Antibody design against a bacterial NUDIX domain-containing protein

Target sequence, whose residues are written without a prefix: MVPLARAPLIPTAVAEGFVFHHSKPDHLMMTLSLVKDAYIPHYASHYIGAGGVVIDEQERLLVVSERYRRDNSWPHWKLPGGALHQGESLVEAAIREVREETGVATRFCHLAAFRHWHGYRYGKSDIYMVCRLAPLSTDIRKEDREIDRCEWMPLRTYLETEQVHEFNKSIVRAALADDHLVPGSLPTMSLPGKHEFFCHPAFEQARSAESN

Starting antibody Fv, with heavy (H:) and light (L:) chains each numbered sequentially: VH: EVQLQESGPSLVKPSQTLSLTCSVTGDSKTDYSWSWIRKFPGNKLEYMGYILFKGYISYHPSLKSRISITRDTSKNQYYLQLNSVTTEDTATYYCASGIGKVWGAGTTVTVSS VL: DIVLTQSPATLSVTPGDSVSLSCRASQSVRNYLHWYQQKSHESPRLLIKYASQSASGIPSRFSGSGSGTDFTLSINSVETEDFGMYFCQQVVNSHDTFGGGTKLEIK

Co-folded model of the target and the binder:
């Protein structure tokens, strides 16, 4: 690796056959294969995001409109959500993003779907995780810098209004299905704080009955 | 273009179950909810409930104890059951697509002994 | 339940008149209010959605306005085909309710 303070060495490393691999604020990683045709693993290829499908007891969906849209007039309603932070669990990220954008506290219910997209920024792909959440309260305190509007919209209205992009409607339709993945455990793997496992409810029910 | 047609009995006895069918024809791929509404004598409209494309169902609270809405997607049909009917359930019953974009012709049901 | 009160119950007009029909909600429904027309022996027809948006294929003489609790359907230059019943519907919370209706009839 080349520390930021040693940046003048980069041209010399290139002349010696090193290639760029990845960078961080304080260094550049450069690599040289010492064995012909050796494989050096690529750096991370994906971003992970989470969207929260929050439905209250009145069958209203929590929705937001971003303040800075490419098209200020259409379409503008979507689910709250955003990117996972490094080391953050999916459950933590989904709950945090909803609270940050809307002020609504929630609990995680299940993983409903995900969308794999290969046209994301920096030549990367994106996985958008669709999380079903239950509200712990209905009071809204939107985040004013990035969020223009936030409201509880009836599900029927969300799915039919022209103010919602068809992709966002499809995500909610997927989250309304009965089939989903729930948090589970892998008892044969003792990795505290290192993983999350999501599985079909039938698998988790059978495992719980057998294990205890 | 979506077309809706209600069918079922025109006469039901008190305490029985009213069963109606909504048959859907035409292009329904853009419609995501299917509703039941009834119109009483005297022109009062009452919203009864809906079913979403994935089977999510919502009922008006006043009917929740005796209403059932179901579907058969292979037949493109939606069903209404209303249990324990009384003469006050005499009405014209409509099915509708979306938030009232398209309505069926309606079917009149009389509850009488 | 949210009560929608429509007034007047009956409105008698001559073709060519311009009229306004009122719908008042017992609590705010924001803009989640629809207007329907129903002629004798016909199914309801959606005229205005979300308080002010014209439905597909609806003549421009029909317009809607209002938000919150007070809503108006306006008909500029009533035509003979416009006589019939008019209903409002709120859709703010998935437990829809309808107004009692206004009958538009020839004077």
């Amino acid at each position: 690796m080349v520390p930021l303070a040693r940046a003048p060495l980069i041209p010399t490393a290139v002349a010696e056959g090193f290639v760029f691999h990845h960078s961080k604020p304080d260094h550049l990683m450069m690599t040289l294969s010492l064995v012909k045709d050796a494989y050096i693993p690529h750096y991370a290829s994906h971003y992970i995001g989470a969207g929260g499908v929050v439905i209250d007891e009145q069958e209203r969906l929590l929705v937001v409109s971003e303040r800075y849209r490419r098209d200020n007039s259409w379409p503008h309603w979507k689910l709250p959500g955003g990117a996972l932070h490094q080391g953050e669990s999916l459950v933590e990220a989904a709950i945090r993003e909803v609270r940050e954008e809307t002020g609504v506290a929630t609990r995680f219910c299940h993983l409903a779907a995900f969308r794999h997209w290969h046209g994301y920024r920096y030549g990367k792909s994106d996985i958008y995780m669709v999380c079903r959440l239950a509200p712990l309260s209905t009071d809204i305190r939107k985040e004013d810098r990035e969020i223009d509007r936030c409201e509880w919209m009836p599900l029927r209205t969300y799915l039919e209004t022209e103010q919602v992009h068809e992709f966002n409607k499809s995500i909610v339709r997927a989250a309304l299905a009965d089939d989903h993945l729930v948090p589970g455990s892998l008892p044969t793997m003792s990795l505290p704080g290192k993983h999350e496992f999501f599985c079909h409810p039938a698998f988790e029910q059978a495992r719980s009955a057998e294990s205890n | 273009e979506v077309q809706l047609q209600e069918s079922g009995p025109s006469l039901v006895k008190p305490s029985q179950t009213l069963s109606l069918t909504c048959s859907v024809t035409g292009d329904s791929k853009t419609d995501y909810s299917w509703s039941w509404i009834r119109k009483f004598p005297g022109n009062k409209l009452e919203y009864m409930g809906y079913i979403l494309f994935k089977g999510y169902i919502s009922y008006h609270p006043s009917l929740k104890s005796r209403i059932s809405i179901t579907r058969d997607t292979s037949k493109n049909q939606y069903y209404l059951q209303l249990n324990s009917v009384t003469t006050e359930d005499t009405a014209t019953y409509y099915c509708a697509s979306g938030i009232g974009k398209v309505w069926g012709a309606g079917t009149t049901v009389t509850v009488s002994s | 339940d949210i009560v929608l009160t429509q007034s007047p119950a009956t409105l008698s007009v001559t073709p060519g008149d311009s009229v306004s029909l009122s719908c008042r909600a017992s609590q705010s429904v924001r803009n989640y209010l629809h207007w329907y027309q129903q002629k004798s022996h016909e199914s309801p027809r959606l005229l205005i959605k979300y308080a002010s948006q014209s439905a597909s294929g609806i003549p421009s003489r029909f317009s809607g306005s209002g938000s919150g609790t007070d809503f108006t359907l306006s008909i500029n230059s009533v035509e003979t085909e416009d006589f019939g019943m008019y209903f409002c519907q709120q859709v703010v919370n998935s437990h829809d309710t309808f107004g009692g209706g206004t009958k538009l009839e020839i004077k």

All structures and outcomes here are computed predictions about the binding interface, not measurements.

1. What does H:S35→G do in CDR-H1? Result: The variant ranks about the same, and the starting design remains the parent sequence. Serine only grazes target R156, and glycine makes no lasting contact. Elsewhere, H:F53 comes to rest against L176. The serine side chain appears to contribute little.

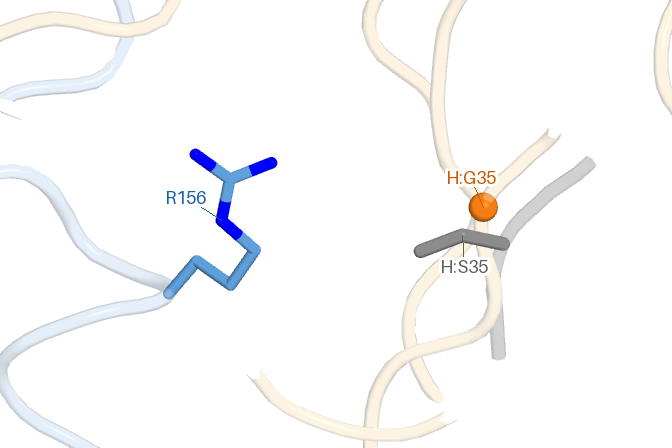
H:S35→G is shown near R156, with the old side chain in gray, the new one in orange and target residues in blue. Here and below, any dashes link polar atoms that lie close in one sampled model; some don't hold up in repeat predictions, and the text doesn't count them.

2. What happens when H:F53→Q in CDR-H2 is paired with L:Y32→W in CDR-L1? Result: This variant is expected to be a much weaker binder and is dropped. In the parent sequence, H:F53 lies against R173, while L:Y32 hydrogen-bonds to E151 and rests on P154 and T157. Tryptophan is larger and lacks tyrosine's hydroxyl, so it may fit poorly. However, the variant cannot be placed reliably on the target, and the effects of the two replacements cannot be separated.

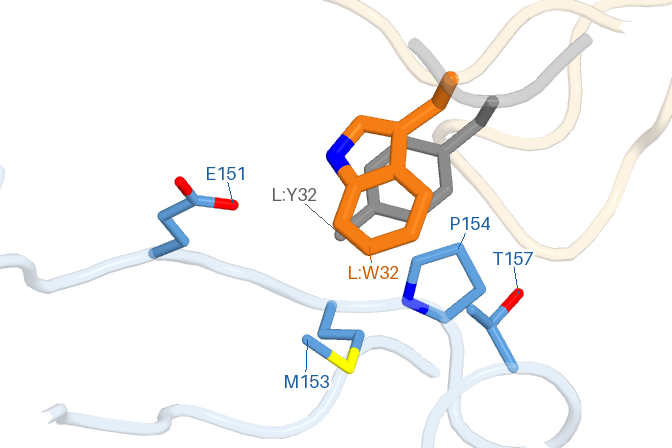
L:Y32→W is shown with target E151, M153, P154 and T157.

3. How does H:Y32→H in CDR-H1 fare? Result: The ranking is essentially unchanged, so the parent sequence stays. Tyrosine leans on L159 and R173 and hydrogen-bonds to E166, whereas the shorter histidine keeps no consistent contact. That loss costs surprisingly little, which suggests that this tyrosine is less important than it looks.

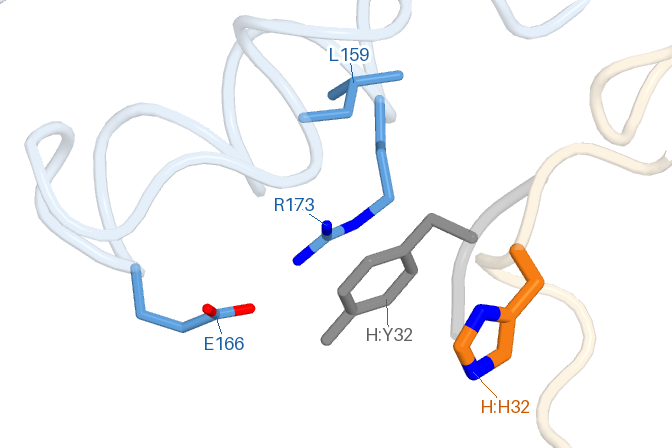
H:Y32→H is shown with target L159, E166 and R173.

4. What follows from H:Y50→W in CDR-H2 together with L:Y32→P? Result: The pair is predicted to weaken binding sharply and is not kept. H:Y50 normally hydrogen-bonds to E59 and lies against R156. Tryptophan there adds bulk and removes the hydroxyl, while proline at L:32 gives up the aromatic ring and constrains the backbone. Either could be responsible, and the modelled complex is too uncertain to show new contacts.

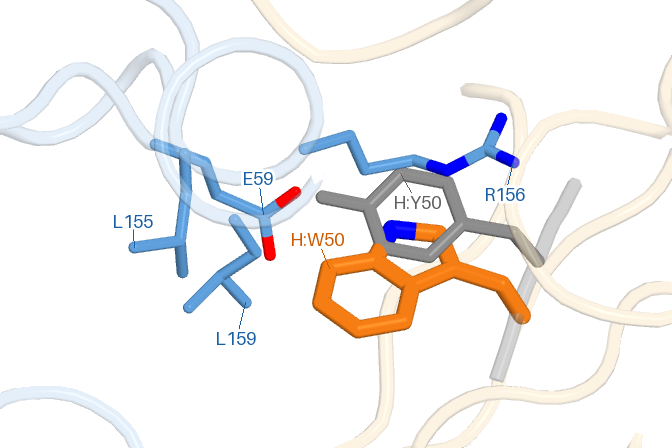
H:Y50→W is shown with target E59, L155, R156 and L159.

5. What is the effect of H:S33→Y in CDR-H1 with L:D96→E in CDR-L3? Result: The variant ranks worse and is set aside. H:S33 touches R156 and hydrogen-bonds to E160, and L:D96 forms a salt bridge with R156. Both replacements put longer side chains beside the same arginine, so crowding is plausible even though glutamate retains the charge. No dependable binding geometry emerges, and neither replacement can be singled out.

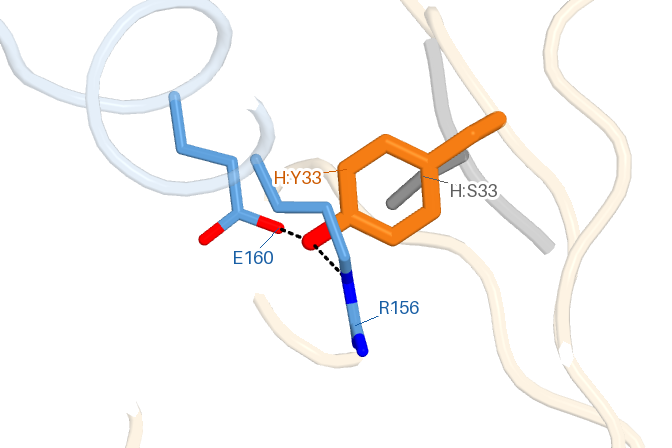
H:S33→Y is shown with target R156 and E160.

6. What does L:N93→H do in CDR-L3? Result: It is expected to reduce affinity greatly, and the parent sequence stands. Asparagine only brushes Q58, R60 and P154, and with histidine the antibody's position becomes uncertain. Such light contacts do not explain so large an effect.

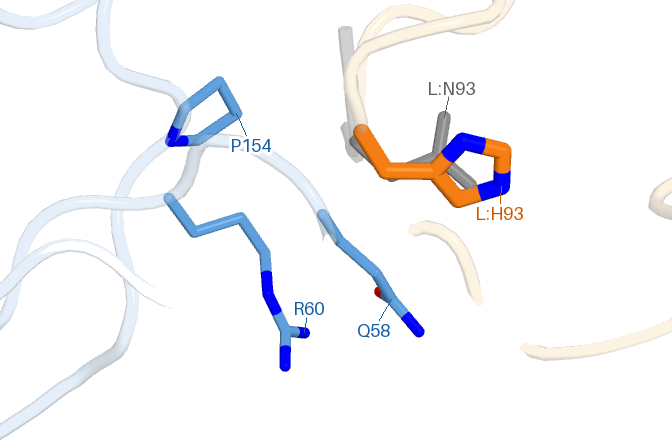
L:N93→H is shown with target Q58, R60 and P154.

7. How does the interface respond to H:Y56→K in CDR-H2? Result: The modelled interface improves, and this variant becomes the parent sequence. Tyrosine rests on E59, L155 and L176. Lysine keeps the contact with E59 and adds a salt bridge to it, suggesting that a positive charge suits this acidic spot. Meanwhile, H:F53 settles against L159 and L176, and the L:N93 backbone hydrogen-bonds to R156. The gain comes despite lost hydrogen bonds from H:Y50 and H:S58 to E59, and from H:Y32 to E166.

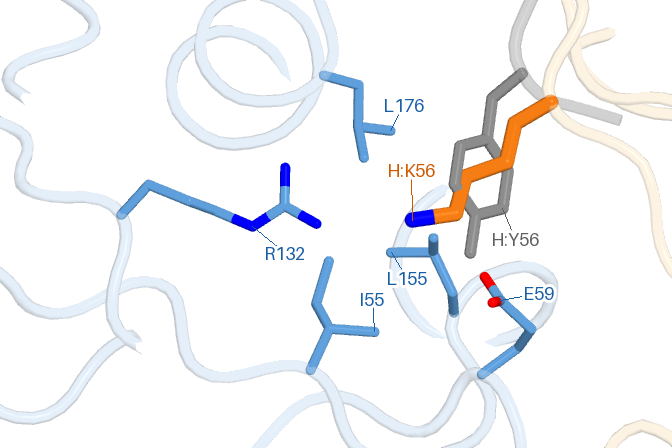
H:Y56→K is shown with target I55, E59, R132, L155 and L176.

8. What comes of H:Y50→R? Result: A far weaker binder is expected, so the replacement is discarded. In the parent sequence, the tyrosine ring lies against R156. Arginine removes that ring and may bring like charges together. The nearby E59 evidently does not compensate, although the new arrangement is too uncertain to inspect.

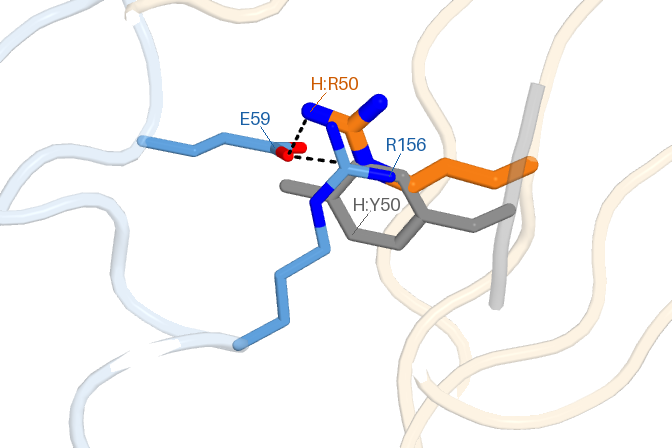
H:Y50→R is shown with target E59 and R156.

9. What happens with L:Y32→M alone? Result: The modelled interface deteriorates badly, and tyrosine stays. Its ring spreads over E151, P154 and T157, and it hydrogen-bonds to E151. Flexible methionine offers neither a flat ring nor a hydroxyl, and the antibody finds no clear placement. This isolated replacement suggests that the site needs more than a hydrophobic side chain, and that losing L:Y32 may also have hurt variants 2 and 4.

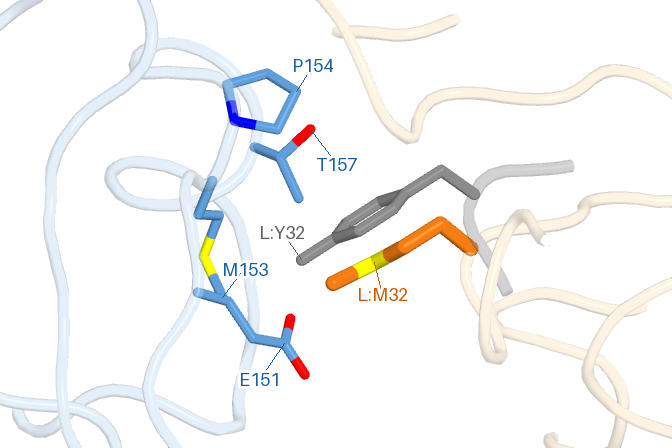
L:Y32→M is shown with target E151, M153, P154 and T157.

10. How does H:S33→A combine with L:Y32→R? Result: The variant ranks much worse and is not carried forward. Alanine lacks the hydroxyl that lets H:S33 bond to E160. Arginine could in principle pair with E151, but it sacrifices the ring that covers P154 and T157. No reliable complex is obtained. Losing L:Y32 could be enough to account for this, leaving alanine's own effect unknown.

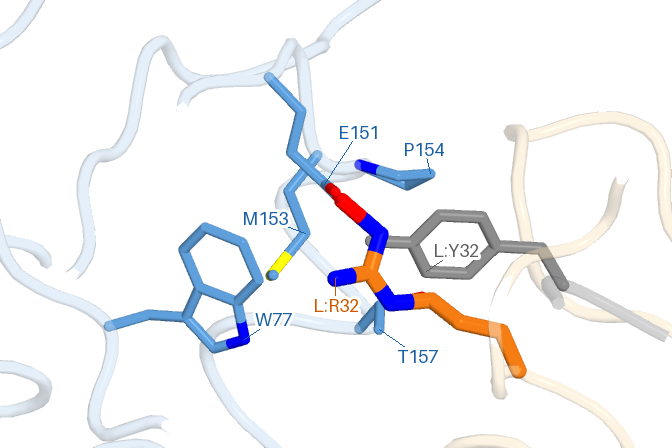
L:Y32→R is shown with target W77, E151, M153, P154 and T157.

11. What do H:S33→R and L:N93→V do together? Result: Binding is predicted to weaken severely, and both are dropped. H:S33 sits by R156 and E160, where a long, positive side chain might crowd or repel R156. L:N93 bonds to R156 through its backbone, which a branched valine might shift. Both explanations are tentative, since the replacements come together and the binding geometry is unresolved.

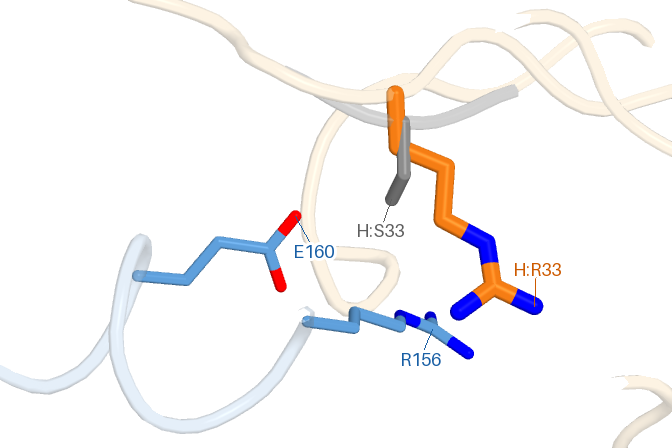
H:S33→R is shown with target R156 and E160.

12. What is the outcome of L:V92→Y in CDR-L3? Result: It is expected to enhance affinity and enters the parent sequence. Valine scarcely reaches R60 and P154, whereas tyrosine rests against both. A broad ring suits the flat faces of arginine and proline, so it probably fills space that valine leaves open. L:S94 trades its hydrogen bond to the Q58 backbone for packing against that residue. Hydrogen bonds from L:R30 to the W152 backbone and from the L:N93 backbone to R156 are also lost.

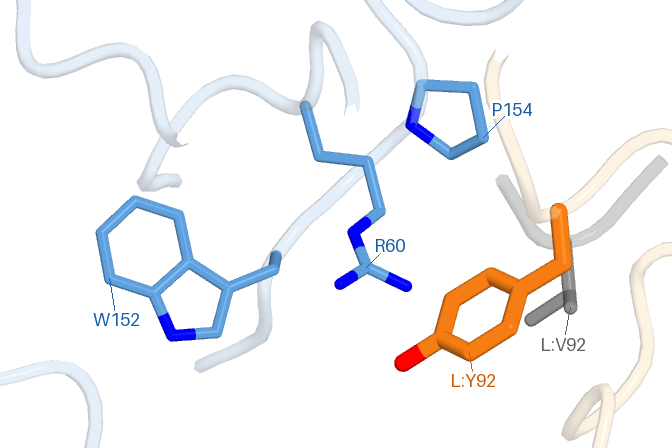
L:V92→Y is shown with target R60, W152 and P154.

13. What happens when H:F53→D accompanies H:I99→T in CDR-H3? Result: This variant is expected to be a stronger binder and becomes the parent sequence. Aspartate turns phenylalanine's packing against R173 into a salt bridge. Like isoleucine, threonine touches R156, and it bonds to E160 through both its backbone and its new hydroxyl. H:S58 regains its hydrogen bond to E59 and L:Y50 gains one to E160, while those from H:Y32 to R173 and H:S33 to E160 disappear. H:K54 also ends up near the like-charged R173. Both replacements plausibly suit their charged neighbours, but neither can be credited alone.

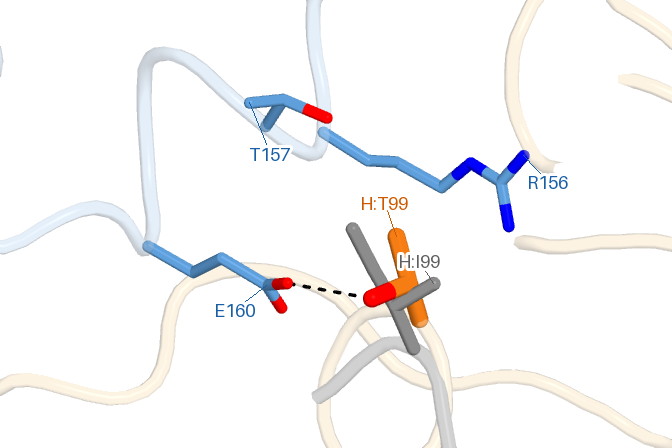
H:I99→T is shown with target R156, T157 and E160.

14. What does H:Y50→I do? Result: The ranking is far worse, so the parent sequence is retained. Isoleucine still touches R156 but cannot make tyrosine's hydrogen bond to E59. H:S58 also lets go of E59, and H:T99 loses its packing against R156. Other changes do not compensate: H:S33 bonds to E160, L:V91 touches R156, the L:S94 backbone bonds to Q58, and H:K54 moves away from R173. Taken with the tryptophan and arginine variants, this suggests that the site favors tyrosine's particular shape and polar tip.

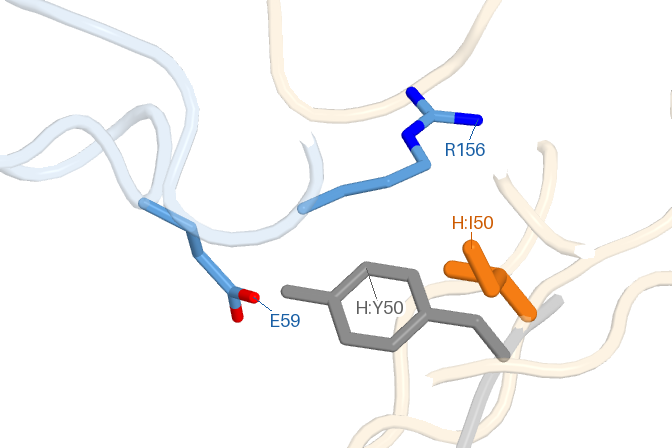
H:Y50→I is shown with target E59 and R156.

The best design is variant 13, which carries H:F53→D, H:Y56→K, H:I99→T and L:V92→Y. It ranks far better than the start, and its interface is predicted with confidence.

Final sequence: VH: EVQLQESGPSLVKPSQTLSLTCSVTGDSKTDYSWSWIRKFPGNKLEYMGYILDKGKISYHPSLKSRISITRDTSKNQYYLQLNSVTTEDTATYYCASGTGKVWGAGTTVTVSS VL: DIVLTQSPATLSVTPGDSVSLSCRASQSVRNYLHWYQQKSHESPRLLIKYASQSASGIPSRFSGSGSGTDFTLSINSVETEDFGMYFCQQVYNSHDTFGGGTKLEIK

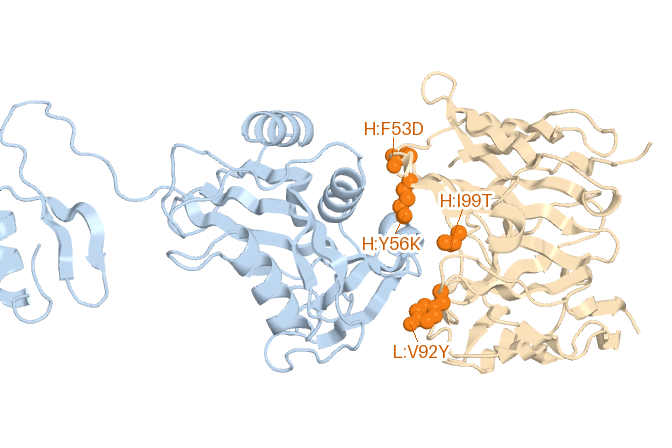
The whole final complex is shown with the target in pale blue, the antibody in pale orange and the side chains that differ from the start as orange spheres.

For this target, the predictions favor keeping tyrosine at H:50, between E59 and R156, and at L:32, over E151, P154 and T157. Around the helix bearing R156 and E160, the best design uses short polar or acidic side chains: H:S33, H:T99 and L:D96. The predictions also favor an aromatic ring at L:92 against R60, and lysine at H:56 beside E59, although its salt bridge does not persist in the final model. Aspartate at H:53, facing R173, is supported only in combination with H:T99. H:32 and H:35 tolerate the smaller residues tried. The predictions argue against replacing H:Y50 or L:Y32, against histidine at L:93 and, less certainly, against bulky side chains at H:33.